The target is the bacterial large ribosomal subunit protein uL22.

Target sequence: MTATAALRHLRMSPRKLRPLCNEVRGKKVGDAVSFLMACRRKAAVPLLKLVRSAVANADRKGGVDVDNLYIRELLCDQGVTMKRWLTRAKGSASPILKRSSHLKVVLDEFTQ

Starting minibinder: PSPVQEEMERAERLLKEVVAEAARQGKNPRLFAQLTRSEYIYLLLILLDAAEKGESLEEIARSGRAFVERSAARRQ

Predicted starting complex, target first:
């Protein structure tokens, strides 16, 4: 069986997310959570939320052997980039780019 | 402590409330103590998701009880 979840329009750069995606892709859910718990980066939080949502979806379908549930796919796509303006003295402003991301996870069961 | 560890600690505090609610409902809470580590982590994730969706403690406890009952049946 497969279960999916997505986080769209996440206000975080793909550059911060993709290294963590690469580390957890292919892991069992338990191992992925353990890695994320040890990770001090803030990007680990949305990944936990994504995995948590997919686990809830898998549970709703029923019959899941949790020891065999793993992250088959974990995709991080670039979303829209917005400009913010840094206020400077004398009323001037400088642009700052605020990037966003879309995440998708696919959980699957190992065959044994 | 990492940010994810803080989230999981929140989930553990929620689980204590879930176990107390199951006992208050007159159901057997011993099944919550019989989980493997993988089942425990899985349960915590389910509880966090339900809480974020605004489910009541009674609803969350029902889901958690159903999960532990399925887990116990699977081990037979």
């Amino acid at each position: 069986m497969t279960a999916t979840a997505a986080l769209r329009h996440l206000r975080m750069s793909p550059r911060k997310l993709r290294p963590l995606c690469n580390e957890v892709r292919g892991k069992k859910v338990g191992d992925a959570v353990s890695f994320l718990m040890a990770c001090r980066r803030k990007a680990a939080v949305p990944l936990l939320k994504l995995v948590r949502s997919a686990v809830a979806n898998a549970d709703r379908k029923g019959g899941v052997d949790v020891d065999n549930l793993y992250i088959r796919e974990l995709l991080c796509d670039q979303g829209v980039t917005m400009k913010r303006w840094l206020t400077r003295a004398k009323g001037s402003a400088s642009p700052i780019l605020k990037r966003s991301s879309h995440l998708k996870v696919v959980l699957d069961e190992f065959t044994q | 402590p990492s940010p994810v560890q803080e989230e999981m600690e929140r989930a553990e505090r929620l689980l204590k409330e879930v176990v107390a609610e199951a006992a208050r409902q007159g159901k057997n809470p011993r099944l919550f103590a019989q989980l493997t580590r993988s089942e425990y982590i899985y349960l915590l994730l389910i509880l966090l998701d339900a809480a974020e969706k605004g489910e009541s403690l009674e609803e969350i406890a029902r889901s958690g009880r159903a999960f532990v009952e399925r887990s116990a049946a699977r081990r037979q």

All structures and binding effects described here are computed predictions, not measurements.

## Design 1

Changing binder Glu7 to Trp and Met8 to Gln is predicted to make association far less favorable, so the starting design remains the current lead. In helix 1, Trp7 keeps target Leu48 and adds Val45, but Gln8 gives up methionine's packing against target Val33 and Met37. The binder's N-terminal contacts also disappear, and these losses probably outweigh the gain.

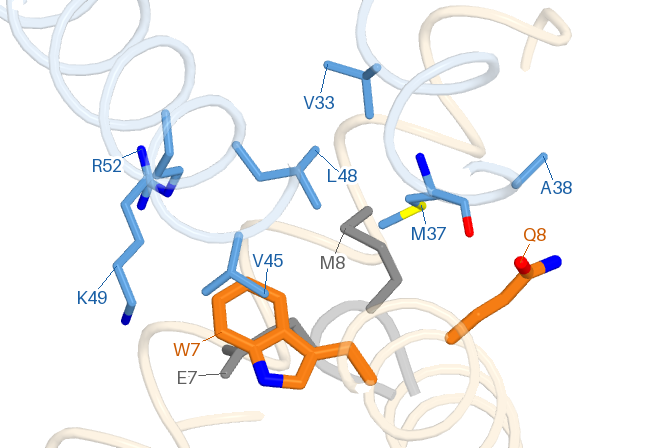
Glu7 to Trp and Met8 to Gln near target Val33, Met37, Val45 and Leu48, with old side chains gray, new ones orange and target residues blue. Only one of the repeated predictions is pictured each time, with dashes for its possible hydrogen bonds; the text counts only contacts that most of the models share.

## Design 2

With binder Tyr42 to Trp and Phe67 to Tyr in place, modelled engagement is worse than the current lead's. Trp42, in helix 3, stays against target Val55, Val66 and Leu69, trading Asp59 for Ala58 and Val64. Tyr67, in helix 4, only grazes target Val66, where phenylalanine rests. Either replacement could be responsible.

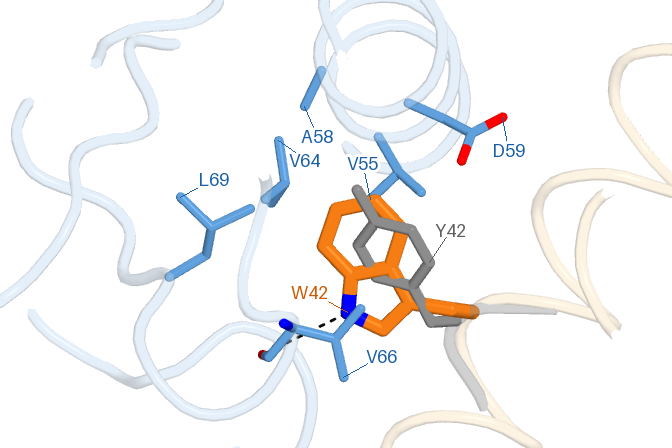
Tyr42 to Trp among target Val55, Asp59, Val66 and Leu69.

## Design 3

With binder Leu45 to Tyr and Leu48 to Arg, predicted binding falls sharply, and no reliable complex emerges. Both helix 3 leucines lie against target Arg52, and Leu45 also meets target Val33 and Val55. Tyrosine may crowd this site, while arginine may repel Arg52.

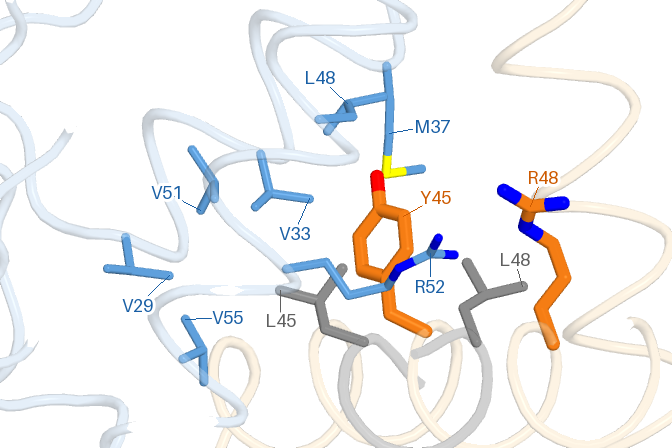
Leu45 to Tyr and Leu48 to Arg near target Val33, Arg52 and Val55.

## Design 4

The binder carrying Tyr42 to Trp and Asp49 to Tyr is expected to bind about as well as the current lead, and is not kept. Trp42 covers more hydrophobic surface, including target Val29. Tyr49 keeps target Ala56 but leaves Arg52 for Ser53. The larger rings bring no net benefit.

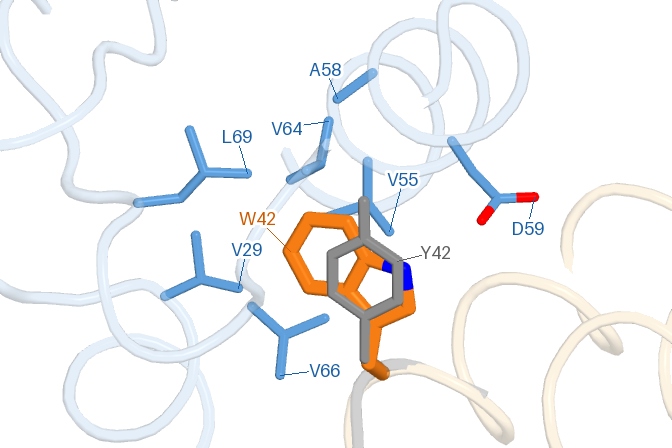
Tyr42 to Trp among target Val29, Val55, Val64 and Val66.

## Design 5

Changing binder Tyr42 to Asp and Arg74 to Ile gives a variant predicted to associate far less readily than the current lead. Its placement is uncertain. Aspartate would put a negative charge among target Val55, Val66 and Asp59, while isoleucine removes helix 4's salt bridge to target Asp65.

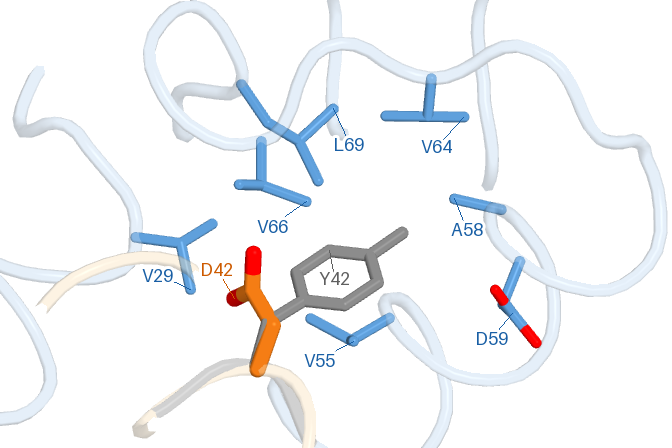
Tyr42 to Asp, overlaid on the earlier design's pose, near target Val55, Asp59 and Val66.

## Design 6

With binder Ser38 to Lys and Leu45 to Glu in place, predicted engagement is far worse, without a dependable binding mode. Ser38, in helix 3, originally hydrogen-bonds to target Asp67. Losing that bond may matter, as may burying a carboxylate against the target valines that Leu45 covers.

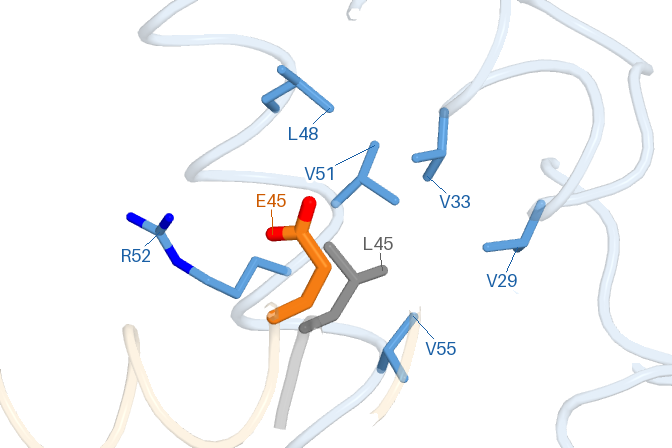
Leu45 to Glu near target Val33, Arg52 and Val55.

## Design 7

With binder Val4 to Tyr and Ile41 to Phe, computed binding drops steeply. Val4, in helix 1, nestles among target Leu36, Met37, Ala44, Val45 and Leu48. Tyrosine loses Leu36, Ala44 and Val45 and reaches target Val33 instead, suggesting that it is too large for the site. Phe41, like isoleucine, contacts target Val33.

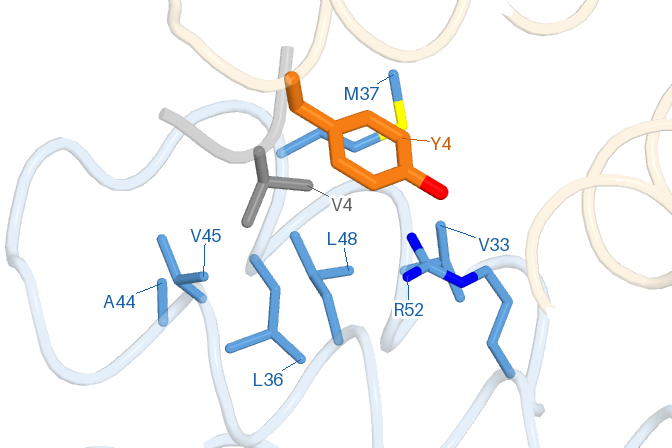
Val4 to Tyr near target Leu36, Met37, Ala44 and Leu48.

## Design 8

The binder carrying Met8 to Phe and Glu39 to Leu is expected to bind far less avidly than the current lead, and cannot be placed reliably. A rigid ring may fit target Val33 and Met37 less well than flexible methionine. Glu39, in helix 3, only brushes target Val66, but its replacement could also contribute.

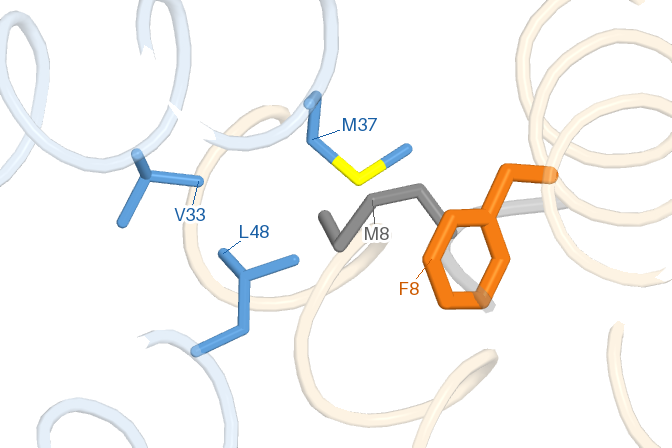
Met8 to Phe near target Val33, Met37 and Leu48.

## Design 9

Changing binder Ile46 to Phe and Arg74 to Ile is predicted to make association less favorable. Phe46 largely loses isoleucine's contact with target Asp59. Ile74 exchanges the salt bridge for packing along the target loop from Gly63 to Asp65. Binder Leu45 also slips off target Val33 and Val55, so the new packing seems insufficient compensation.

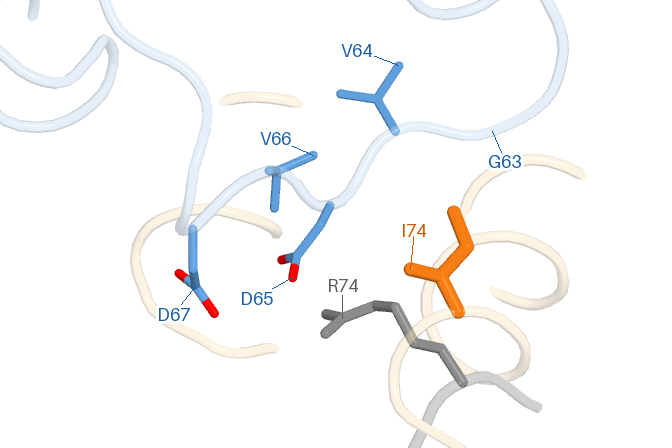
Arg74 to Ile beside target Gly63, Val64 and Asp65.

## Design 10

With binder Pro1 to Glu and Asp49 to Glu in place, modelled engagement roughly matches the current lead's, and neither is kept. The N-terminal residue scarcely reaches target Arg40 in either form. The longer Glu49 adds a salt bridge to target Arg52 and contact with Ser53, without evident net gain.

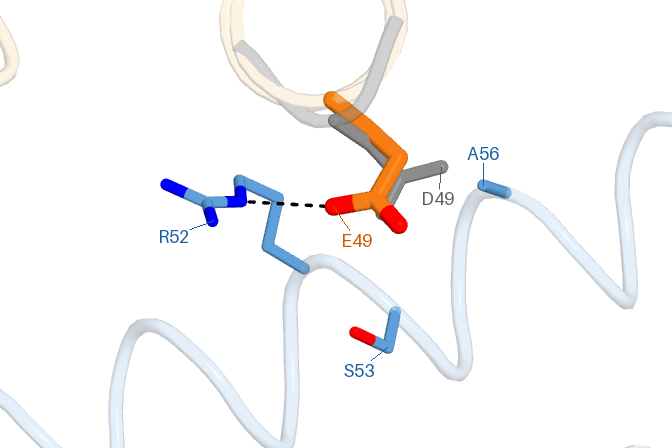
Asp49 to Glu beside target Arg52, Ser53 and Ala56.

## Design 11

With binder Tyr40 to Arg and Arg65 to Gln, predicted binding rises, and this design becomes the current lead. Neither position, in helices 3 and 4 respectively, touches the target consistently before or after. Binder Ile41 gains contact with target Gly30, but the contacts offer no clear explanation.

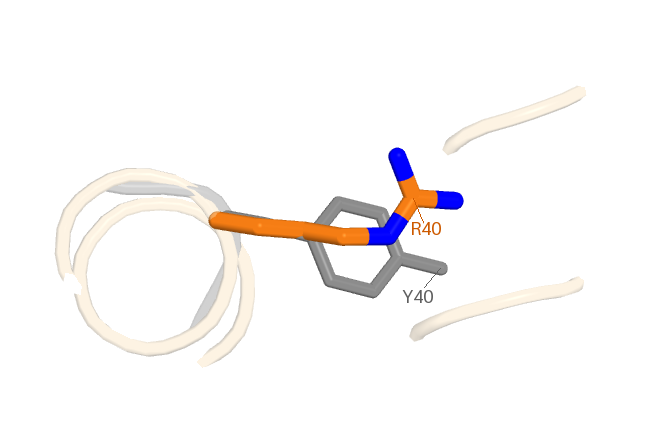
Tyr40 to Arg, with no target residue close enough to draw.

## Design 12

The binder carrying Ala22 to Ser and Tyr42 to Val is expected to bind more avidly than the current lead, and succeeds it. Position 22, in helix 1, stays off the interface. Of tyrosine's partners, Val42 retains only target Val66, while binder Ile46 gains target Val55 and binder Glu7 forms a salt bridge with target Arg52. A smaller residue may let the helices settle differently, although neither replacement is tested alone.

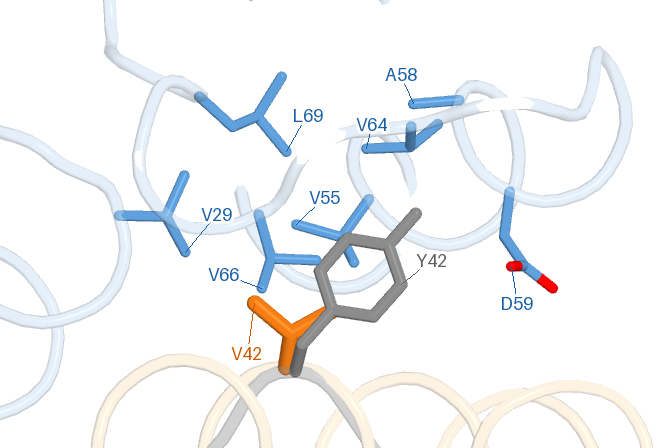
Tyr42 to Val near target Val55, Asp59, Val66 and Leu69.

## Design 13

Changing binder Val4 to Thr and Leu48 to Met gives a variant predicted to associate less readily than the current lead. Thr4 hydrogen-bonds to the backbone of target Leu36 and Met37, and Met48 preserves contact with target Arg52. However, binder Glu7 and Met8 lose target Leu48 and Val33, respectively. The new bonds may not repay the cost of burying a hydroxyl.

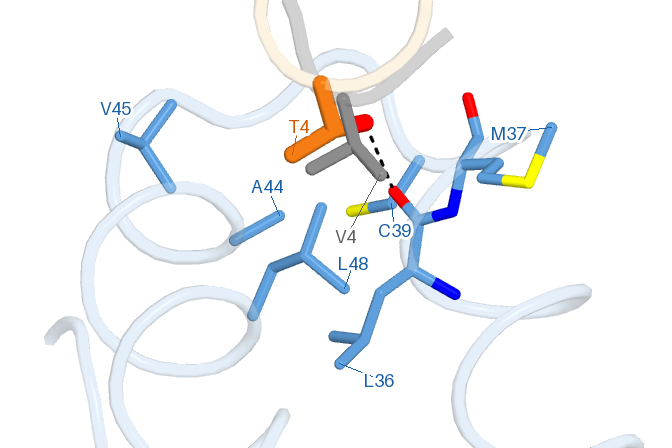
Val4 to Thr among target Leu36, Met37, Ala44 and Val45.

## Design 14

With binder Pro1 to Glu and Leu45 to Asp in place, predicted engagement is far worse, and the bound arrangement is unresolved. Since Glu1 is tolerated in design 10, suspicion falls on Asp45, which substitutes a short, charged group for leucine's packing against target Arg52 and Val55.

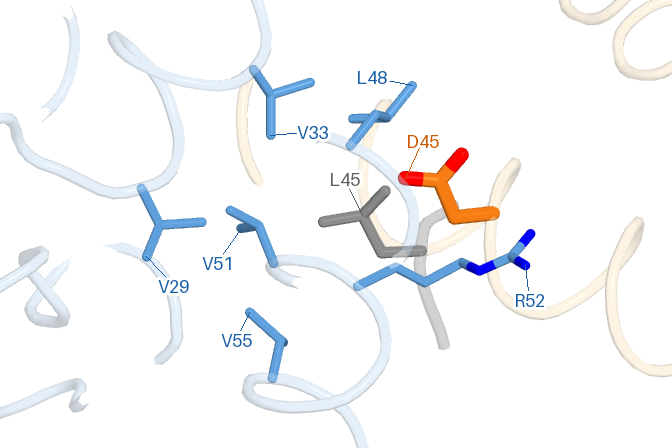
Leu45 to Asp near target Val33, Arg52 and Val55.

## Design 15

With binder Glu7 to Pro and Leu45 to Trp, computed binding falls greatly, again without a trustworthy complex. Proline removes the salt bridge to target Arg52 and may distort helix 1. Tryptophan is probably too bulky for leucine's place beside target Val55.

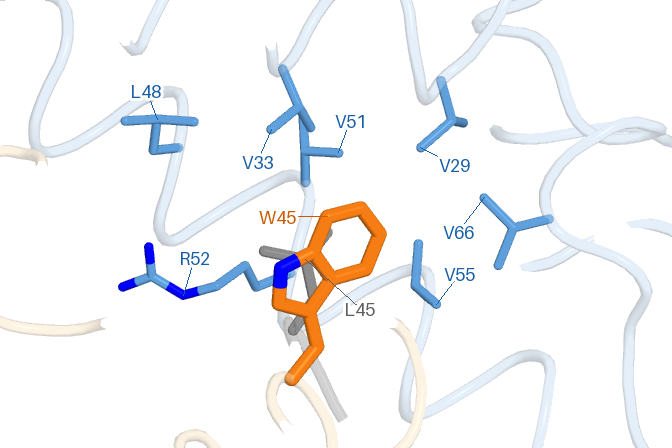
Leu45 to Trp near target Val33, Arg52, Val55 and Val66.

## Design 16

The binder carrying Leu35 to Val and Ala50 to Gly is expected to bind more avidly than the current lead, and both replacements are kept. Neither loop position 35 nor helix 3 position 50 has a lasting target contact, before or after. Target Arg52 now forms its salt bridge with binder Asp49 instead of Glu7 and Glu52, and binder Pro3 gains target Arg40. The effect appears indirect, and its cause is unclear.

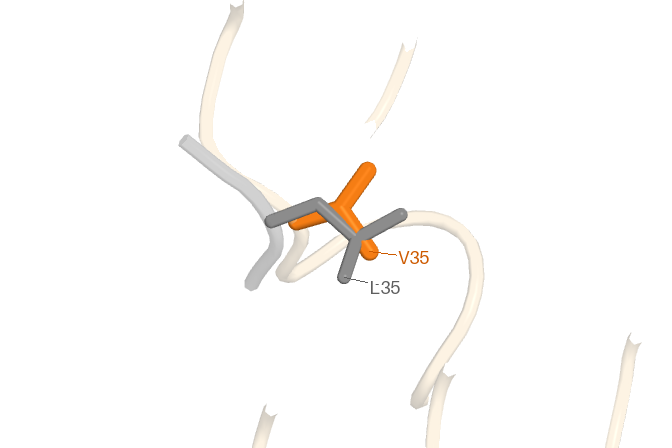
Leu35 to Val, with no target residue close enough to draw.

## The final design

Design 16 is the best overall, with predicted binding far better than the starting design's. It carries Ala22 to Ser, Leu35 to Val, Tyr40 to Arg, Tyr42 to Val, Ala50 to Gly and Arg65 to Gln.

Final sequence: PSPVQEEMERAERLLKEVVAESARQGKNPRLFAQVTRSERIVLLLILLDGAEKGESLEEIARSGQAFVERSAARRQ

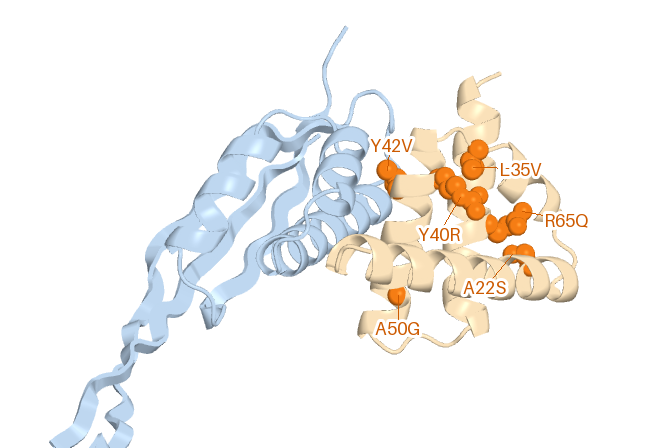
The final complex, with the target pale blue, the binder pale orange and side chains that differ from the start as orange spheres.

The predictions favor modestly sized nonpolar side chains against this target's hydrophobic surface. Binder Val4 and Met8 cover the region around target Met37 and Leu48, while binder Ile41, Val42 and Leu45 span target Val33, Val55 and Val66. Complementary charges border this core, pairing binder Asp49 with target Arg52 and Arg60, and binder Arg70 with target Asp59.

Designs fare worse with charged or aromatic residues at binder position 45, tyrosine or threonine at 4, glutamine or phenylalanine at 8, aspartate at 42, or isoleucine at 74, although paired replacements leave individual blame uncertain. Added bulk brings no predicted gain. The favored designs preserve the nonpolar core, accept a smaller side chain at 42, and otherwise vary positions outside the direct interface.